Side-chain swaps in a minibinder against an HxlR family transcriptional regulator

The target was an HxlR family transcriptional regulator with this sequence: MNKDCPVTLEACMGMIRPVRDALDVLSGKWKIPILISLSFGNKRFGQMTRDIPKITDRMLSKELRDLEVNGLVQRRVHDSVPVFVEYSLTEYGHSLDKVIHELRDWGVKHRERYAEPDKVY

The starting minibinder had this sequence: DSLDYLLEGEGDFDIYKYDAALDRAGDYAVKDGISLEIFSKIVKEAKNYKTEKDKMKYIIKKLKEQ

The predicted pose of the binder on its target:
């Protein structure tokens, strides 16, 4: 913990709930890939399914609902020709960019601890 | 070729399932040579229905008639 954390064990343990809340928001196989896809620009539904290998329409629909309920993603209808619906990150959704980068950096280091060049699968 | 699969699935047909189906219906329209203006008109006409499922039923019906 850095110098900005509470100095007592009791106060530090009080920080568990916010960490769990963040993990609950990002939980599952698909939320982070969806957030990454949308960080590169606004997308129609089908564009996200093309960005994210193996996600199904059903999975993406469920995840978009959860992400919109949490205020991370927003839906916009365009009355153009053709009519289309577009998804984007909210400002709040973009605030997760740094969190995702830190998780990636840690995960890279973690994978290096288990790198075994002679393993074959 | 059949668009009926767009209505399949468990649970309520909500706005997110509608968005998924709409994007696939748009892809179908392009592949089948239906003009984007005709597709857009059909989608706007579908607004006359109350539920997302009924809107998509209308869209599928009209696309098949093309």
């Amino acid at each position: 913990m850095n110098k900005d954390c509470p100095v007592t064990l009791e106060a530090c343990m009080g920080m568990i709930r916010p960490v769990r809340d963040a993990l609950d928001v990002l939980s599952g196989k698909w939320k982070i890939p969806i957030l990454i896809s949308l960080s590169f620009g606004n997308k129609r539904f089908g564009q996200m399914t093309r960005d994210i290998p193996k996600i199904t329409d059903r999975m993406l629909s469920k995840e978009l609902r959860d992400l919109e309920v949490n205020g991370l993603v927003q839906r916009r209808v365009h009355d153009s020709v053709p009519v289309f619906v577009e998804y984007s990150l909210t400002e709040y959704g973009h605030s997760l960019d740094k969190v995702i980068h830190e998780l990636r950096d840690w995960g890279v280091k973690h994978r290096e601890r288990y790198a075994e060049p002679d393993k074959v699968y | 070729d059949s668009l009926d699969y767009l209505l399949e699935g468990e649970g309520d047909f909500d706005i997110y399932k509608y968005d998924a189906a709409l994007d696939r219906a748009g892809d179908y329209a392009v592949k089948d040579g239906i003009s984007l203006e005709i597709f857009s008109k059909i989608v706007k006409e579908a607004k006359n229905y109350k539920t997302e499922k009924d809107k998509m039923k209308y869209i599928i019906k009209k696309l098949k008639e093309q």

Nothing was measured in the laboratory; both the structures and the effects of the swaps were computed predictions.

The first design carried K17R/D19L and was predicted to bind about as strongly as the starting binder, which remained the current lead. Both swaps lay in the binder's second helix. Arginine at 17 packed against target R58 but, like lysine, set one positive charge beside another. Leucine at 19 still rested on target R75 and V85, though it gave up the aspartate's salt bridge to R75 and hydrogen bond to Y87. A new salt bridge from binder D27 to target R44 may have offset the losses.

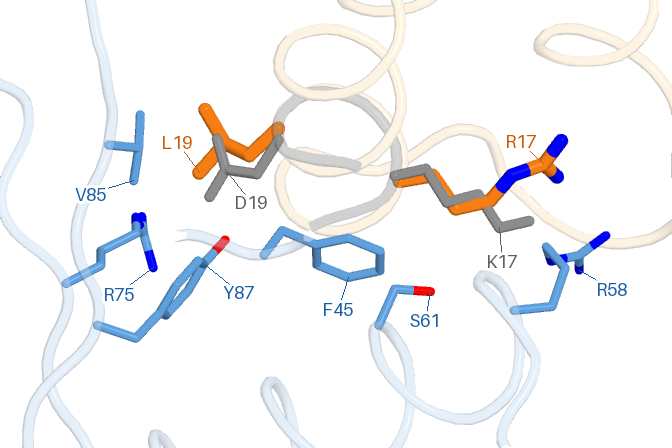
D19L and K17R near target R58, R75, V85 and Y87, with old side chains in gray, new ones in orange and target residues in blue. Each close-up shows one of several predicted models, with close polar atoms joined by dashes; some don't hold up in repeat predictions, and the text doesn't count them.

The binder with R24M/F39L was predicted to underperform the current lead. R24, in the second helix, had formed a salt bridge with target D57, while F39, in the third, had only grazed target P82 and V83. The new complex could not be modelled reliably, so the missing positive charge was a plausible cause but an unproven one.

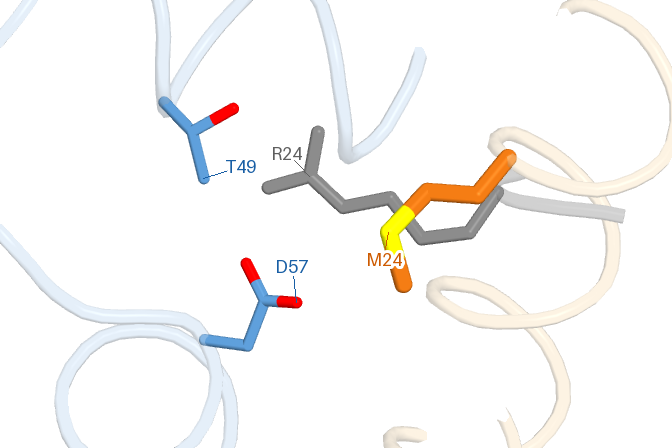
R24M beside target T49 and D57.

For I15M/L22R, the prediction was a regression from the current lead. In the second helix, I15 had packed against target R75 and L22 had lightly touched target V85. No dependable binding arrangement emerged. Arginine may have been unwelcome beside a hydrophobic valine, but its effect could not be separated from that of the methionine.

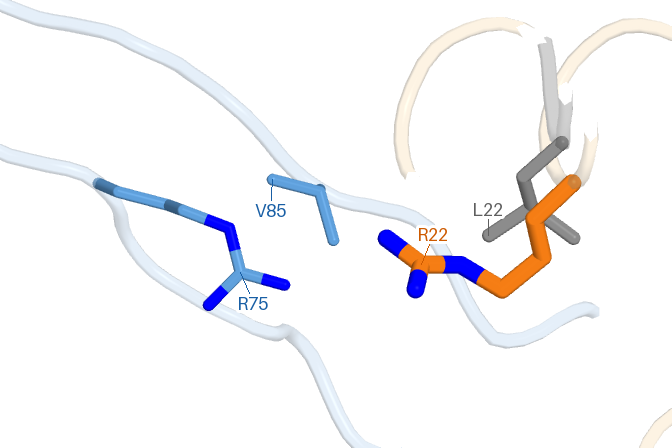
L22R with target R75 and V85.

The E10D/R24K variant was predicted to bind about as well as the current lead and was not kept. Loop position 10 brushed target R58 with either acid, and lysine at 24 preserved the salt bridge to target D57. This suggested that a positive charge mattered more there than the particular shape of arginine.

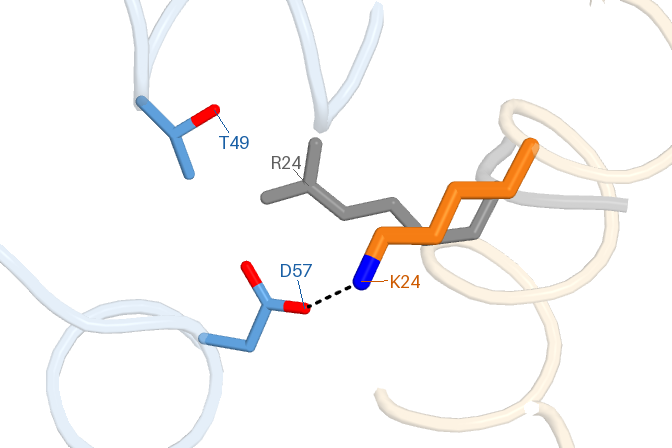
R24K beside target T49 and D57.

D14Q/K17N/S40D appeared to impair predicted binding severely, leaving the binder's placement uncertain. The swaps removed the loop charge that had paired with target R65 and replaced the serine that had hydrogen-bonded to the backbone of target V83. Unlike serine, a charged aspartate side chain cannot donate a hydrogen bond. Any relief from removing binder K17 near target R58 was apparently outweighed.

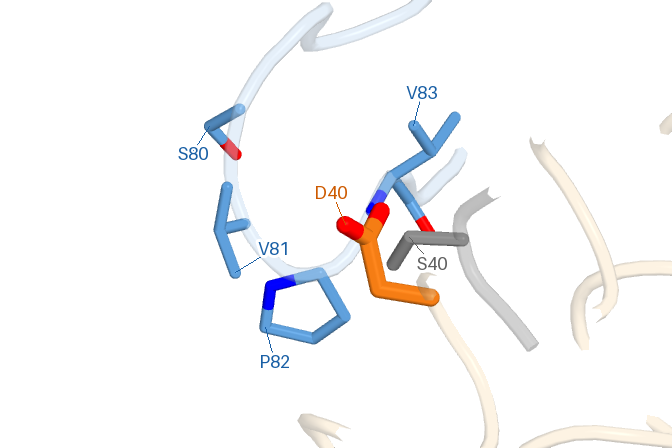
S40D beside target S80, V81, P82 and V83.

The next design, K17M/F39W, was predicted to bind more strongly than the current lead and took its place. Where lysine had brought a like charge close to target R58, neutral methionine packed against target D57, R58 and S61. The larger ring at 39 turned a glancing contact into packing on target P82, although binder S40 lost its hydrogen bond to the target V83 backbone. Less repulsion and fuller packing could both have contributed.

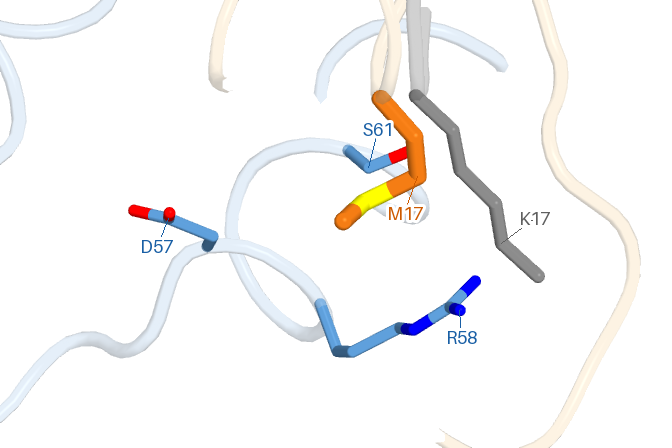
K17M among target D57, R58 and S61.

The binder with D12E matched the current lead in the predictions and was set aside. Binder D12, in the loop before the second helix, had made a backbone hydrogen bond to target R58. The longer glutamate found no consistent partner, so that bond seemed dispensable in this setting.

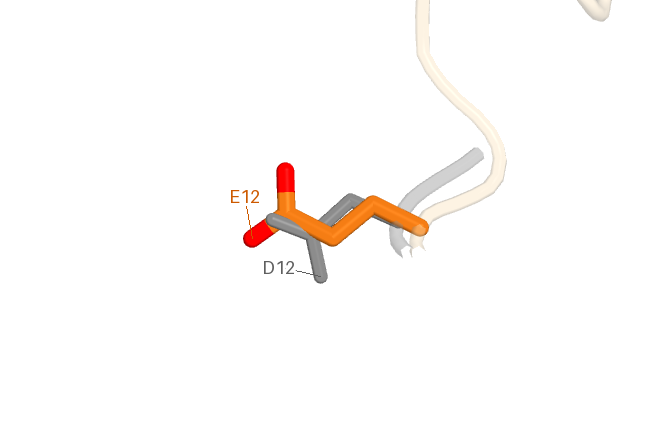
D12E, with no target residue close enough to be drawn.

For Y16K, the computed result was essentially no change, and the current lead kept its tyrosine. In the second helix, Y16 had lain against target S61, L64, R65, E68 and Y87 and hydrogen-bonded to E68. Lysine retained much of that packing and formed a salt bridge with E68, at the price of approaching the positive target R75. Binder W39 and S40 also gained hydrogen bonds to the target V83 backbone, so gains and losses may have cancelled.

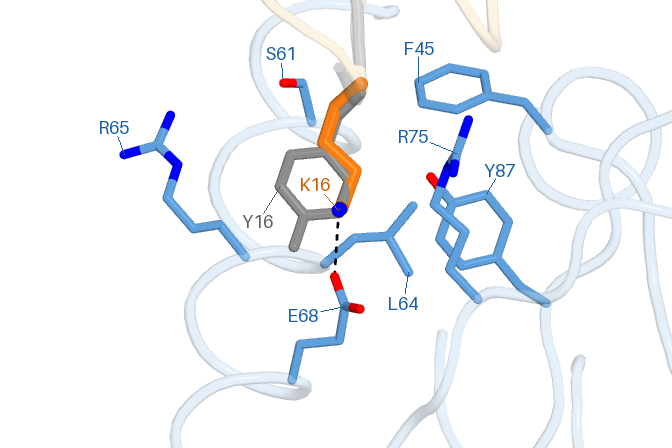
Y16K among target S61, L64, R65, E68, R75 and Y87.

The D19P/A20G/L36M variant was predicted to bind far worse and gave no trustworthy complex. Binder D19 had bonded to target R75 and Y87, A20 had packed against target F45 and D57, and L36 had rested on target P82. Beyond disturbing these contacts, the swaps may have destabilized the second helix, since proline interrupts helical hydrogen bonding and glycine makes the backbone more flexible.

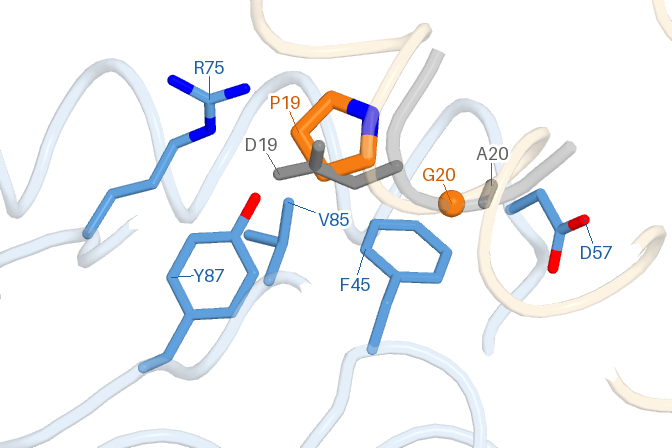
D19P and A20G with target F45, D57, R75, V85 and Y87.

D1S/G9D/D12E appeared to improve predicted binding, and all three swaps passed into the current lead. Position 1 had no lasting target contact before or after. In the loop, G9 had only skimmed target R58, whereas D9 formed a salt bridge with it. E12 kept the backbone hydrogen bond to R58 and added a salt bridge to target R65. Since D12E alone had been neutral, the added charge at 9 was the likeliest contributor, though it was not tested separately.

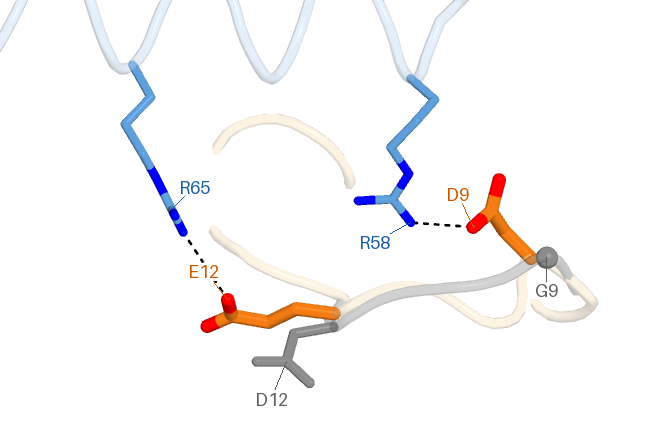
D12E and G9D near target R58 and R65.

The design carrying G26L was predicted to bind far more strongly and became the current lead. Glycine at this second-helix position had made no stable target contact, and leucine only brushed target P82, V83 and F84. Elsewhere, binder E37 gained packing on target V81, while W39 packed on target P82 and hydrogen-bonded to the V83 backbone. Binder S40 lost packing on target V81, and binder K47 its salt bridge to target D79. Leucine's own contacts seemed too light to explain so large a gain; it may have steadied its helix and helped seat the third helix against the target loop.

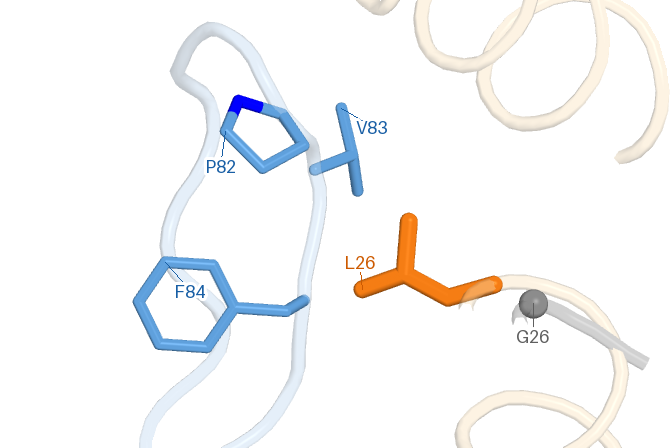
G26L beside target P82, V83 and F84.

The binder with I15Y was predicted to underperform the current lead. Tyrosine kept the packing on target R75 and added a hydrogen bond to target E68, but binder D14 lost its hydrogen bond to target S61. Binder K47 replaced K44 as the partner of target D79, and binder D27 gained a salt bridge to target R44. These exchanges did not clearly explain the decline.

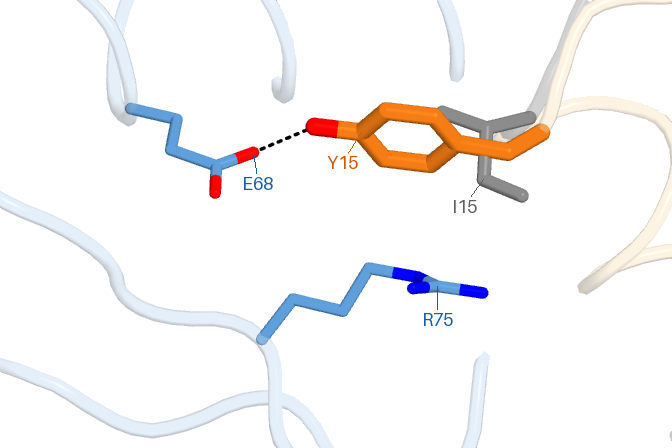
I15Y with target E68 and R75.

For L22E/L26Q, the prediction was a step back from the current lead. Glutamate at 22 lost the light touch on target V85, and glutamine at 26 traded its slight hydrophobic contacts for a hydrogen bond to target R44. Binder D23 stopped packing on R44, and two contacts that had arrived with L26 disappeared: E37 on target V81 and the W39 hydrogen bond to target V83. This fitted a supporting role for one or both leucines that polar residues could not fill.

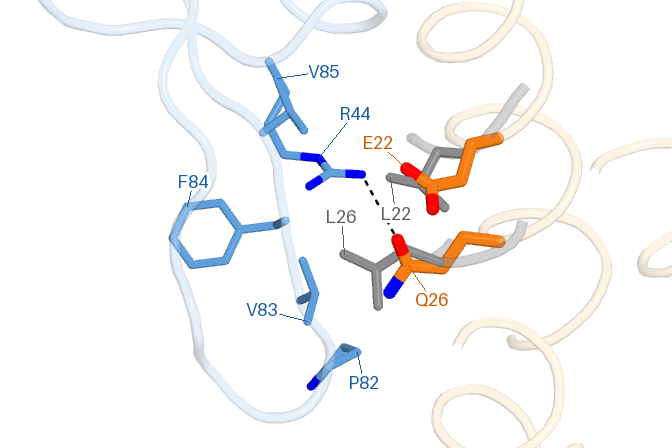
L26Q and L22E with target R44 and P82 through V85.

The D23Q/R24N/V43M variant was predicted to bind the target far worse and could not be placed on it with confidence. Binder D23 had paired with target R44 and hydrogen-bonded to the G46 backbone, R24 had paired with target D57, and V43 had packed on target V83. Neutral amides could sustain neither salt bridge, a likely cost, although the longer methionine may also have fitted poorly.

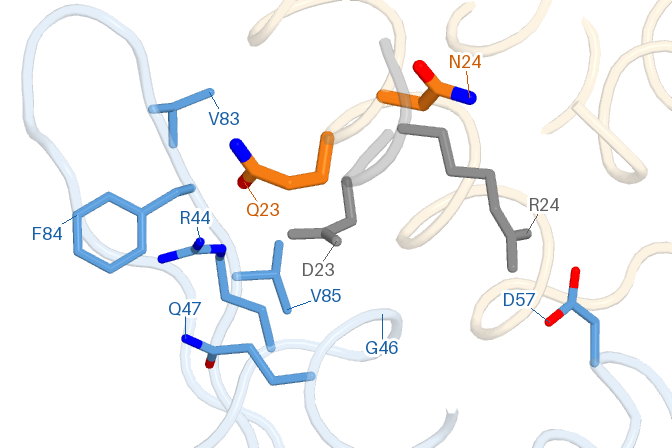
D23Q and R24N near target R44, G46, Q47 and D57.

G11N/E12L/A20I appeared to impair modelled binding greatly. Both loop positions lost touch with target R58. Isoleucine at 20 packed on target F45 and D57 as alanine had, but binder M17 came away from target D57 and R58, and binder D14 lost its bond to target S61. The bulkier side chain may have propped the helix away from the target, or the altered loop may have been responsible.

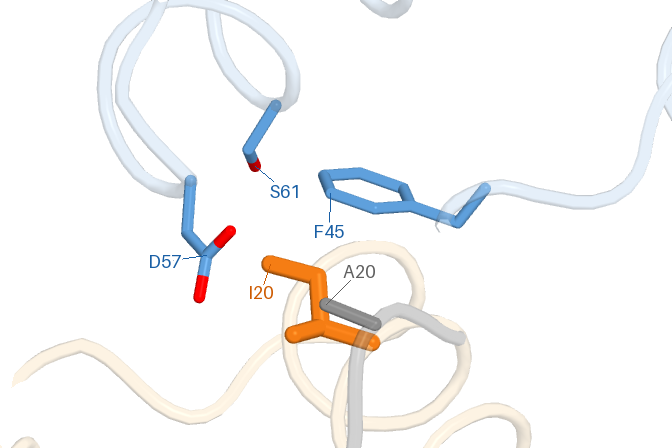
A20I beside target F45, D57 and S61.

The design with E12D/M17A/W39R was predicted to bind far more weakly than the current lead, with no reliable structure to inspect. Alanine was probably too short to reproduce methionine's packing on target D57, R58 and S61, and arginine put a charge where tryptophan had covered target P82. The effect of shortening E12, whose backbone had bonded to target R58, was unclear.

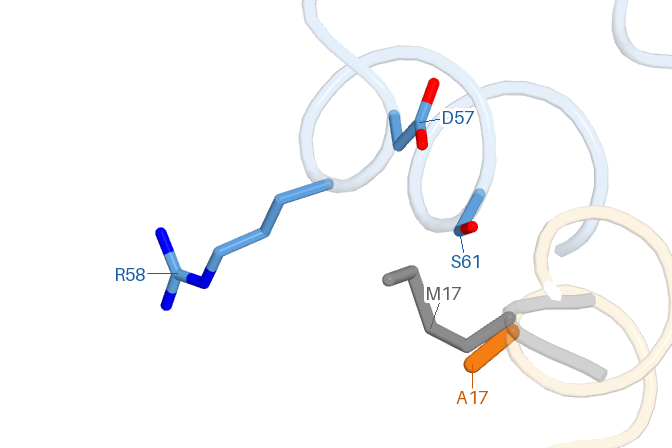
M17A among target D57, R58 and S61.

The binder with E12D/M17K/W39F, which restored three starting residues, fell far short of the current lead in predicted binding. D12 lost the backbone bond to target R58, K17 scarcely reached target S61, and F39 packed on target P82 but lacked tryptophan's ring NH for bonding to the V83 backbone. Binder D9 and D14 also lost their bonds to target R58 and S61, respectively. L26 was evidently not enough to sustain the interface by itself.

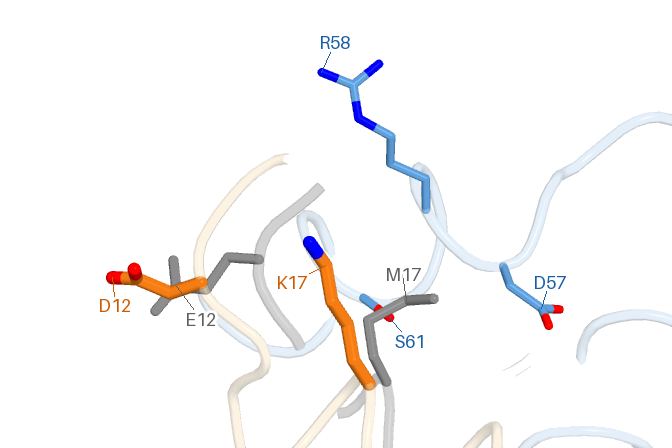
M17K and E12D near target D57, R58 and S61.

For R24V/S40V, the computed outcome was a large regression from the current lead. Valine at 24 packed on target F45 but forfeited the salt bridge to D57. Valine at 40 merely grazed target V81, where serine had hydrogen-bonded to the backbone of S80 and V83. Binder Y16 also lost packing on target S61 and Y87. New contacts, including a hydrogen bond from binder Y5 to target D57, apparently did not compensate.

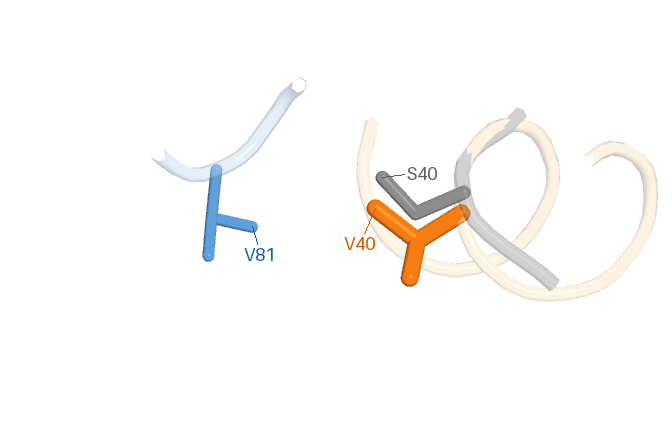
S40V beside target V81, with the old binder laid onto the new pose.

The best design overall, predicted to bind far better than the start, combined D1S/G9D/D12E/K17M/G26L/F39W in this sequence: SSLDYLLEDEGEFDIYMYDAALDRALDYAVKDGISLEIWSKIVKEAKNYKTEKDKMKYIIKKLKEQ

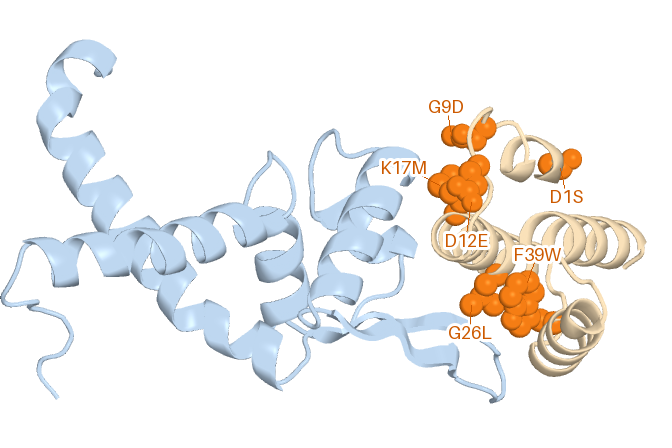
The whole final complex, with the target in pale blue, the binder in pale orange and side chains that differ from the start as orange spheres.

Against this target, the predictions favored an acidic binder loop, with D9 and E12 at target R58 and D14 at target S61, followed by a helix that combined packing with complementary charges. In that helix, I15, Y16, M17 and the small A20 supplied packing, D19 and D23 met target R75 and R44, and a positive residue at 24 met target D57. Lysine was tolerated at 16, as were lysine at 24 and leucine at 19 within paired swaps. Leucine at 26 gave a large gain despite little direct contact. Along the target loop from D79 to V83, the favored design used hydrophobic L36 and V43, packing from E37, a positive K44, and W39 and S40 for hydrogen bonds to the target backbone.

The predictions disfavored tyrosine at binder position 15. They also went against designs that removed the charges at 23 or 24, placed polar residues at 22 or 26, introduced helix breakers at 19 and 20, enlarged A20, or gave up M17, W39 or S40. Those swaps came in groups, so the warnings applied more firmly to the combinations than to any single residue.